# Shaping a nanobody against a Naegleria A/B barrel

The target is a stress-response A/B barrel domain-containing protein from Naegleria, possibly just one domain of it. The site spans a helical stretch and a neighboring hydrophobic patch formed by strand, helix and loop residues.

Target sequence: MSKKVDHVVFFKLREVSEEKEKELMEELNALPSKIEGVQTLTFGRNITPERAKGYNYALRATFDSREIIQKYAIHPDHVKVATKLKELFEAPPICLDWEY

Starting nanobody: QVQLVESGGGLVQAGDSLRLSCAASGRTSSKYVVGWFRQALGKEREFVAVINSSDGTTYYTDSVKGRFTISRDNAKNTVYLQMNSLKPEDTAVYYCARQDYDDDDDYSIDFGPIYWGQGTQVTVSS

This is the structural model for those sequences.
Amino acid sequence: MSKKVDHVVFFKLREVSEEKEKELMEELNALPSKIEGVQTLTFGRNITPERAKGYNYALRATFDSREIIQKYAIHPDHVKVATKLKELFEAPPICLDWEY
Amino acid sequence: QVQLVESGGGLVQAGDSLRLSCAASGRTSSKYVVGWFRQALGKEREFVAVINSSDGTTYYTDSVKGRFTISRDNAKNTVYLQMNSLKPEDTAVYYCARQDYDDDDDYSIDFGPIYWGQGTQVTVSS
């Protein structure tokens, strides 16, 4: 009955070591199991940089409903990794949410 | 910087009501998300309720739906959690968290600064 939400974020991140990248991937991939209402989440490095205007990572998550957007944003497990990502920003991220 | 102070906790009997307050001071955004979380002894902190200032969106964990109401008073820069029909399983330390944000590129809802209160104890005896 409730429409689901796709949550997409495009990042412009400074380069990090392979070890740091793996750590971020693991923390982000764990969020669906830690935050009820987050169905899926993927985070990855862009493979088509020619048209990306310097955006080099993207995140896509699926939420059970639009209300989960706020729960996700303030949830401590998300905030922990979001804080690490914010330290790497070279530009503000682009965030979109849509129902389907 | 923003400081959050929770208040309103205490010892009550099952069936009673309590109203928790989360008062914010300092330089706050008019756009924010406030969440209530609770942590029972020996358990992990769990989500209770959230409110978004911009559209008034609220969301509650299933175990409190119909009993708890989150609300805001922008003039007092305070968010409330009205807890009715309290049960022993509601016993916990209650924490508020606040994320300020705006529609500008600096502070998206996911990445705005976040602040935590110190916690207030709620104990519900049978």

Every structure here is predicted, and every verdict on binding is computed from those structures rather than measured. Numbering runs sequentially along each chain, with no antibody scheme. Each round mutates the parent, the best design so far.

## The helical face

Round 1 pairs Val50Ser with Ser108Gln. Val50, in CDR2, rests against target Gln70, while Ser108, in CDR3, grazes target Cys95. Predicted binding is severely impaired. The model cannot place this variant reliably, so contacts offer no explanation.

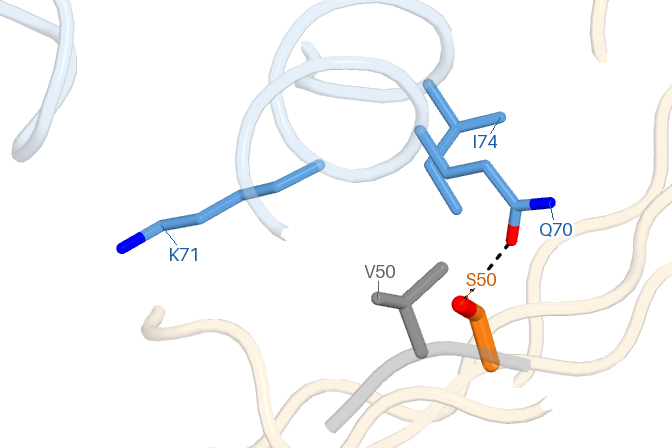
Val50Ser near target Gln70, Lys71 and Ile74, with the old side chain gray, the new one orange and target residues blue. In every panel, a dashed line is a polar contact in that particular model; the description keeps to bonds found in a majority of the models.

Round 2 combines Val33Ala, Arg98Lys, Asp110Phe and Ile114Thr. Val33, in CDR1, touches target Gln70 and Ile74. In CDR3, Arg98 brushes target Ile74, Asp110 hydrogen-bonds to target His7, and Ile114 meets target Val79. The variant is expected to fall far short of the parent. No trustworthy complex emerges, and no single mutation can be blamed.

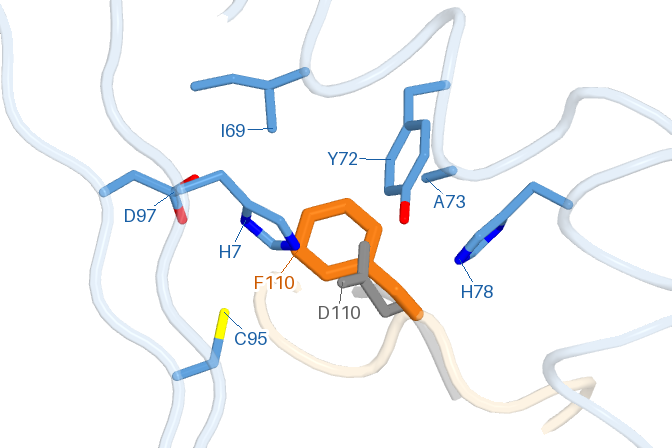
Asp110Phe near target His7, Tyr72 and His78.

Round 3 tries Val33Ala and Ile114Ala, shortening the side chains that touch target Gln70 and Ile74, and target Val79, respectively. This is a worse predicted binder. Ala114 still reaches its partner, but Ala33 only skims the helix, suggesting that the valine supplies useful packing.

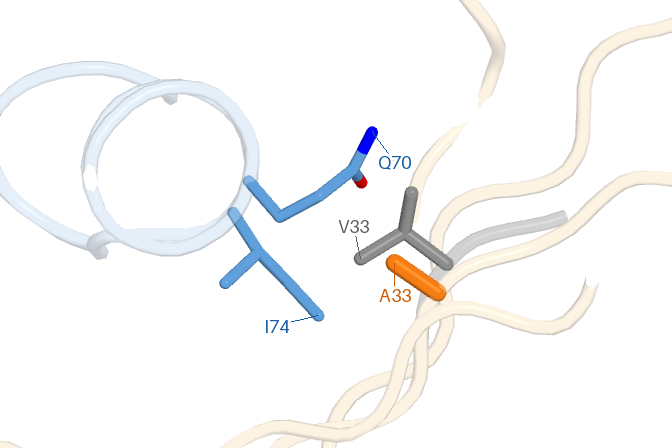
Val33Ala beside target Gln70 and Ile74.

Round 4 makes Ala97Met at the base of CDR3, where alanine sits against target Ile74. The short version: likely much worse binding. There is no dependable pose, but methionine may simply be too large for the space.

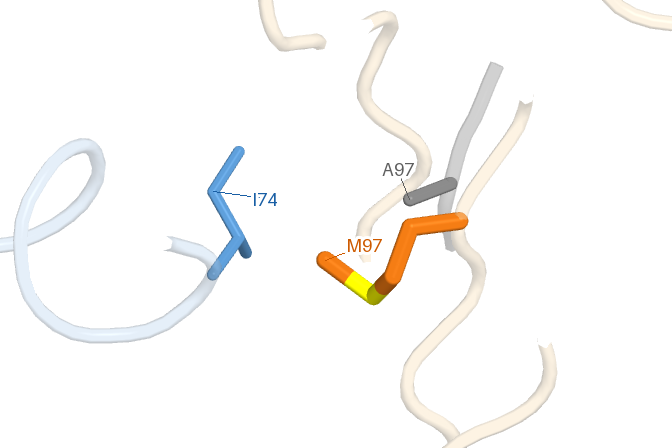
Ala97Met beside target Ile74.

## Along CDR3

Round 5 brings Ser29Gly and Gln99Ile. Ser29, in CDR1, has no lasting target contact, and Gln99 lightly touches target Ala73 and Ile74. Predicted binding improves, and both mutations enter the parent. Ile99 now nestles against those nonpolar residues while Gly29 stays clear. Better packing is a plausible reason, though neither change is tested alone.

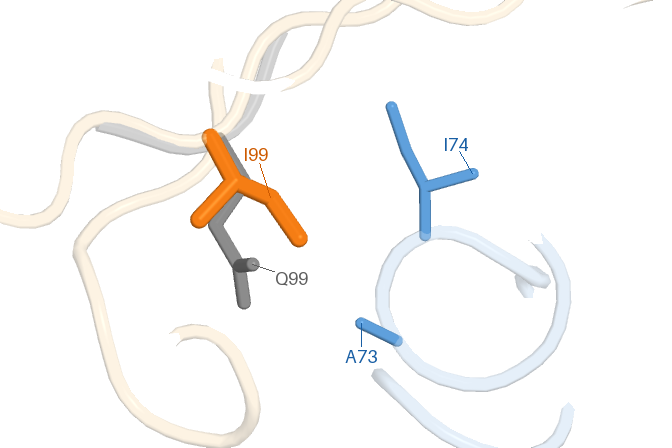
Gln99Ile beside target Ala73 and Ile74.

Round 6 tests Phe111Leu and Gly112Tyr. Phe111 fills the target's hydrophobic patch of Val9, Phe11, Ala82, Phe89 and Pro93, and its backbone hydrogen-bonds to target Lys86, which Gly112 grazes. The variant is expected to trail the parent badly. Leu111 retains only target Phe89 and Pro93, Tyr112 finds no partner, and some helix contacts vanish. Leucine may underfill the patch, or tyrosine may distort the loop.

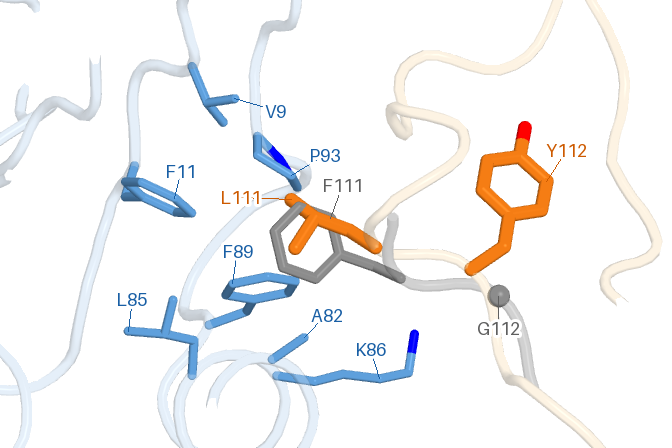
Phe111Leu and Gly112Tyr near target Phe11, Lys86, Phe89 and Pro93.

Round 7 introduces Gly35Leu and Ile99Met. Gly35, in CDR1, just reaches target Ile74, while Ile99 lies against target Ala73 and Ile74. The result is a far worse predicted binder. It docks differently, with Leu35 on target Val79 and Met99 on target Lys86, perhaps because the added bulk obstructs the original fit.

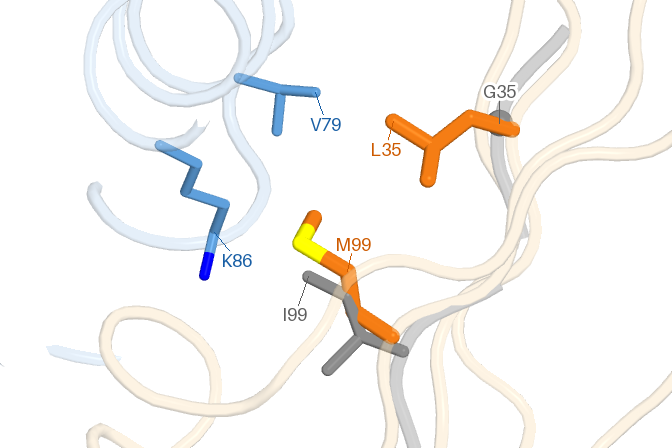
Ile99Met and Gly35Leu with target Val79 and Lys86, the old binder overlaid on the new pose.

Round 8 makes Ile99Arg alone, replacing that same contact with target Ala73 and Ile74. In brief, binding is likely better, and Arg99 is carried forward. It hydrogen-bonds to the backbone of target Ala73, and binder Phe111 gains packing against target Lys86. Arginine's long reach and hydrogen-bond donors probably suit an available backbone carbonyl.

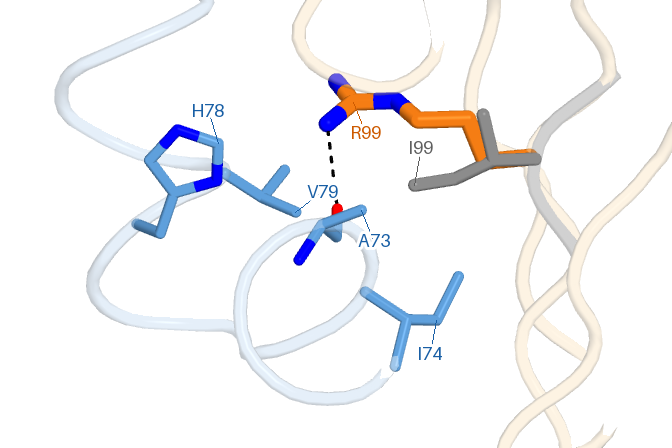
Ile99Arg near target Ala73, Ile74, His78 and Val79.

## CDR2 and the flanks of CDR3

Round 9 changes CDR2 with Thr57Ser and Tyr59Gln. Thr57 touches target Glu67 and Gln70, and Tyr59 lies across target Glu67, Ile68 and Lys71. Modelled binding is strongly impaired. Ser57 hydrogen-bonds to target Gln70, but binder Asn52 loses its own bond there, and Gln59 keeps only target Glu67. Reduced coverage of the helix may be the cost.

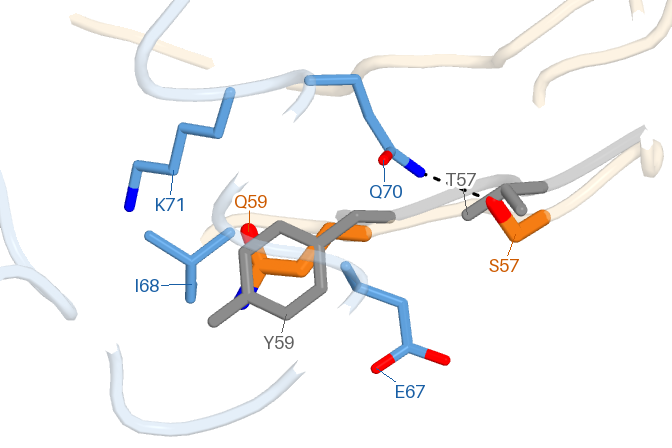
Tyr59Gln and Thr57Ser beside target Glu67, Ile68, Gln70 and Lys71.

Round 10 combines Val50Thr, Tyr59His, Asp110Gly and Phe111Glu. The old CDR2 residues cover target Glu67, Ile68, Gln70 and Lys71, while Asp110 bonds to target His7 and Phe111 occupies the patch. The variant should fall well behind the parent. The pose shifts: Thr50 and His59 still meet the helix, but Gly110 loses contact and Glu111 merely brushes target Pro93. A carboxylate is probably ill-suited to this greasy surface, although its effect is not isolated.

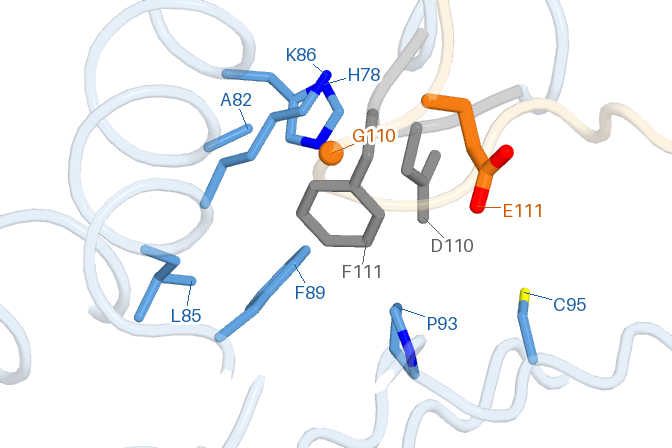
Phe111Glu and Asp110Gly near target His78, Ala82, Phe89 and Pro93.

Round 11 tries Asp105Glu, at a CDR3 position that grazes target Pro92. The variant is predicted to bind about as well as the parent, which stays. Glu105 makes no sustained contact, suggesting that the original touch contributes little.

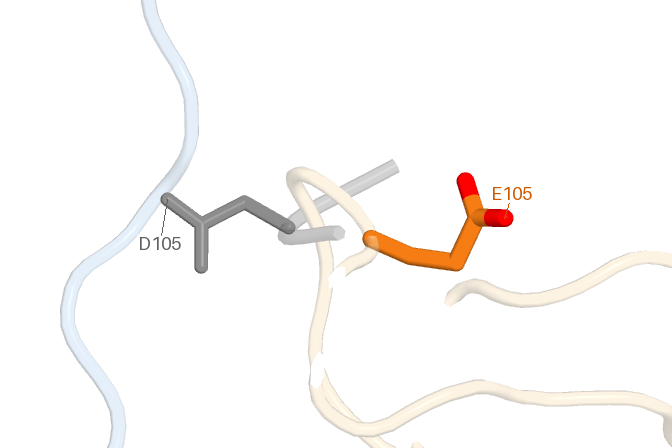
Asp105Glu, with the old binder overlaid on the new pose and no target residue close enough to draw.

Round 12 pairs Tyr59Phe with Asp105Gln, at the contacts with target Glu67, Ile68 and Lys71, and with target Pro92, respectively. The upshot is likely no change, and neither is kept. Phe59 holds the same partners and Gln105 has none, so the tyrosine hydroxyl and the aspartate charge both look dispensable.

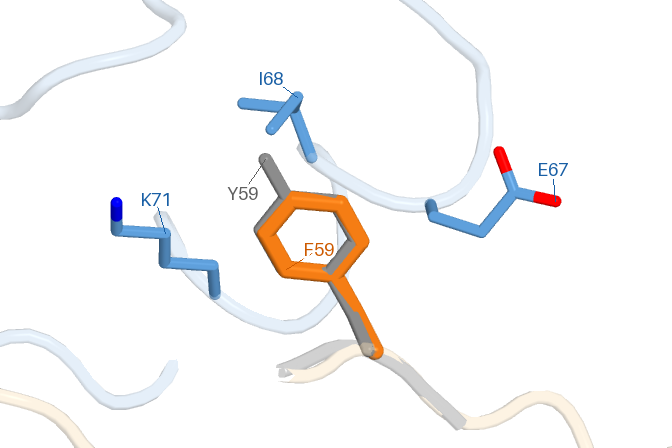
Tyr59Phe against target Glu67, Ile68 and Lys71.

Round 13 makes Arg98Pro, where arginine only skims target Ile74. Computed binding drops sharply, with no credible docking. So faint a contact hardly explains this; proline may instead disrupt the backbone that launches CDR3.

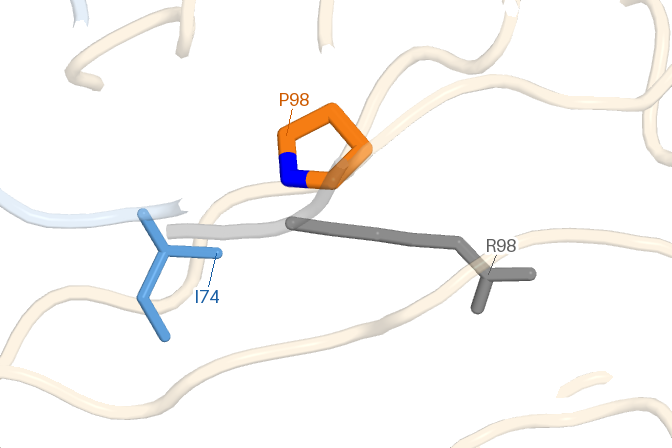
Arg98Pro near target Ile74.

## The hydrophobic patch and its surroundings

Round 14 combines Tyr59Leu, Tyr107Gln, Phe111Trp and Ile114Ala. Tyr59 covers target Glu67, Ile68 and Lys71, Tyr107 has no stable partner, Phe111 sits in the patch, and Ile114 touches target Ile74 and Val79. The variant is expected to surpass the parent, and all four mutations are kept. Leu59 preserves the helix contacts, Gln107 grazes target Lys86, and Ala114 retains target Val79. Trp111 keeps the backbone bond and extends to target Leu85. Its larger ring may fill the patch better, but the credit belongs to the set.

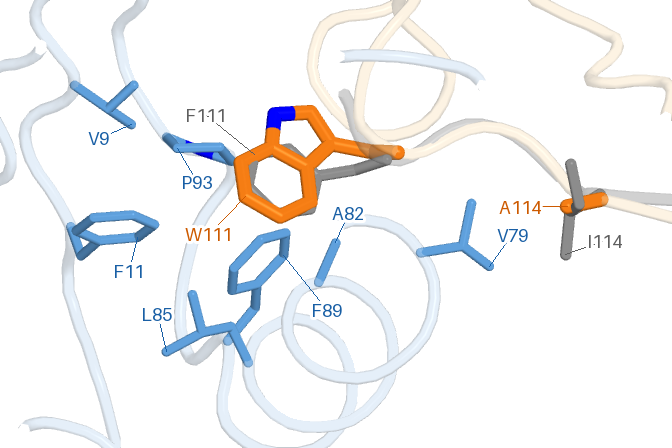
Phe111Trp and Ile114Ala near target Phe11, Val79, Leu85 and Phe89.

Round 15 tests Val50Arg and Asp105Gly, whose old side chains touch target Gln70 and Pro92, respectively. This is a much weaker predicted binder, and its placement is unresolved. Arginine might crowd the helix and repel target Lys71, though glycine could also loosen CDR3.

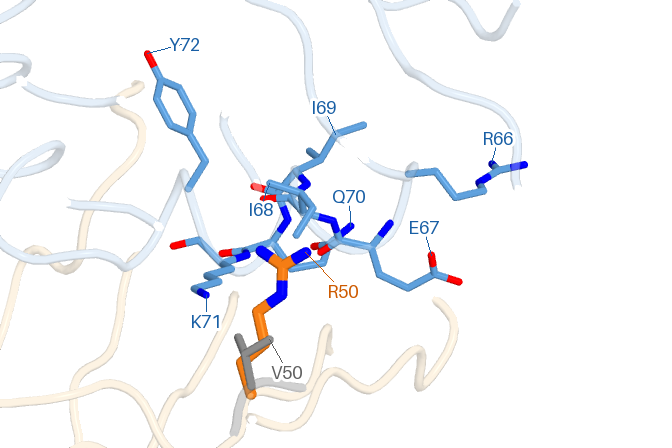
Val50Arg near target Gln70 and Lys71, with the variant overlaid on the earlier design's pose.

Round 16 makes Trp111Arg, replacing the ring that contacts target Phe11, Ala82, Leu85, Phe89 and Pro93. In short, binding is likely far worse. The pose shifts, and Arg111 leaves the patch for target Ala73. Its backbone bond to target Lys86 survives, which suggests that this bond cannot compensate for lost hydrophobic burial.

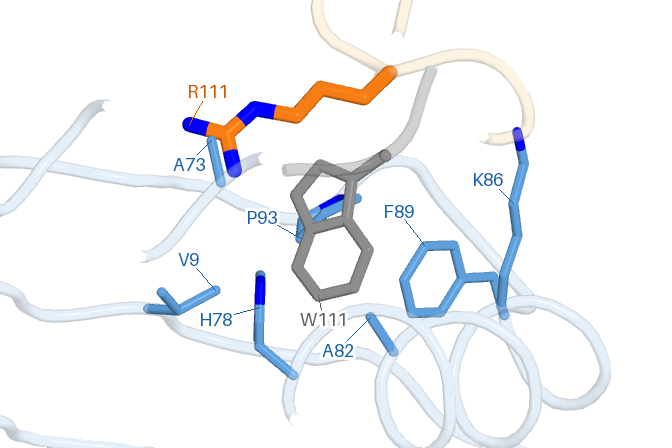
Trp111Arg near target Ala73, Ala82, Lys86 and Phe89.

Round 17 brings Leu59Tyr, Ile109Pro, Asp110Glu and Trp111Phe. Leu59 lies along the helix, Ile109 touches target Ala73, Asp110 engages target His7 and His78, and Trp111 fills the patch. Predicted binding is greatly impaired. Tyr59 and Glu110 keep their partners, and Phe111 stays in the patch. Pro109 loses contact, however, and binder Asp106 loses a backbone hydrogen bond to target Lys86. Proline may reshape the loop, though the other changes could contribute.

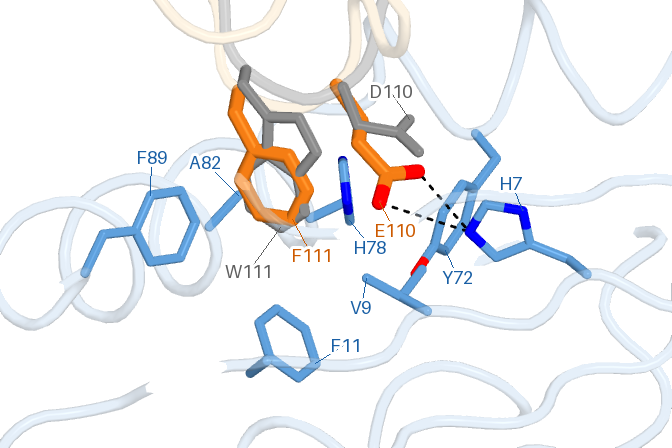
Trp111Phe and Asp110Glu near target His7, Phe11, His78 and Phe89.

Round 18 makes Arg99Gln, restoring the starting residue where arginine bonds to the backbone of target Ala73. The variant is expected to lag far behind the parent. No convincing complex forms, consistent with arginine's reach being important, although the starting design does dock with glutamine.

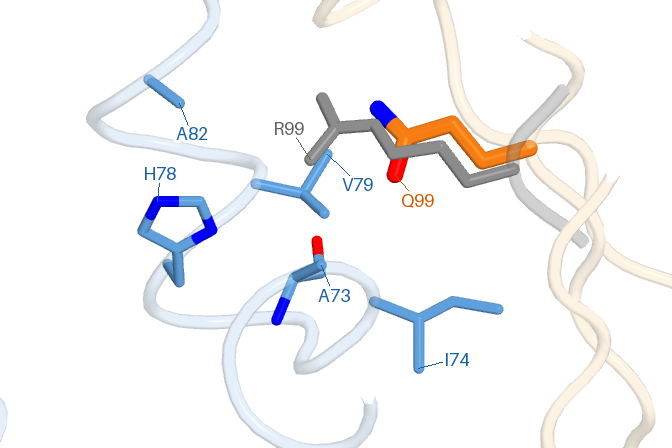
Arg99Gln near target Ala73, Ile74 and His78.

Round 19 pairs Ile109Tyr with Asp110Val, altering the contacts with target Ala73 and with target His7 and His78. The variant is a worse predicted binder. Tyr109 finds no partner, Val110 moves to target Lys86, Phe89 and Pro93, and binder Trp111 loses target Phe11. The loop appears to rearrange at a cost that a new salt bridge, from binder Asp102 to target Lys86, does not repay.

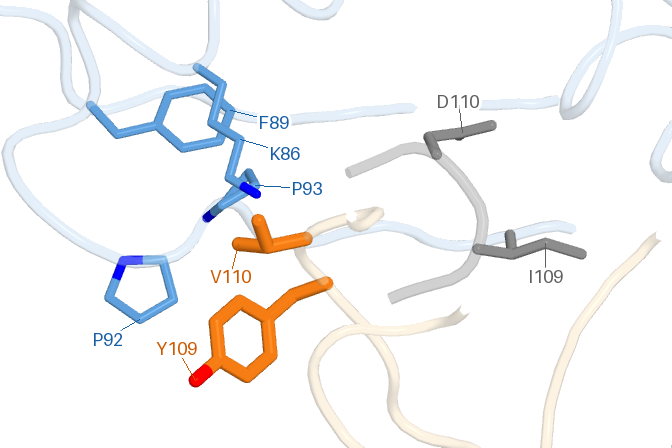
Asp110Val and Ile109Tyr near target Lys86, Phe89, Pro92 and Pro93, with the old binder overlaid on the new pose.

## What the target asks of a binder

The best design comes from round 14. It carries Ser29Gly, Tyr59Leu, Gln99Arg, Tyr107Gln, Phe111Trp and Ile114Ala, and is predicted to bind far better than the start, with a confidently modelled interface.

Final nanobody: QVQLVESGGGLVQAGDSLRLSCAASGRTGSKYVVGWFRQALGKEREFVAVINSSDGTTLYTDSVKGRFTISRDNAKNTVYLQMNSLKPEDTAVYYCARRDYDDDDDQSIDWGPAYWGQGTQVTVSS

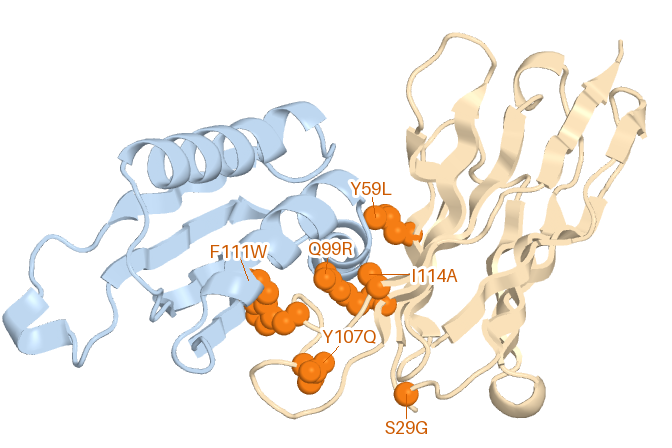
The final complex, with the target pale blue, the binder pale orange and side chains that differ from the start as orange spheres.

The predictions favor a large aromatic at binder position 111 for the patch around target Phe11 and Phe89, and arginine at binder position 99 to reach the backbone of target Ala73. Single mutations support both choices. With less direct evidence, they also favor keeping binder Ile109 against target Ala73 and binder Asp110 bonded to target His7.

Along the helix, the models favor compact nonpolar side chains at binder Val33, Val50 and Ala97, with leucine or an aromatic at position 59. The nanobody's framework residues Phe37, Phe47 and Trp116 add packing throughout this region, though none is varied. Binder position 105 tolerates glutamate or glutamine, and alanine can serve at 114.

The predictions argue against charge at binder position 111, bulk at 97 and proline at 98. More tentatively, they also disfavor a large residue at binder position 35 or 112 and proline at 109.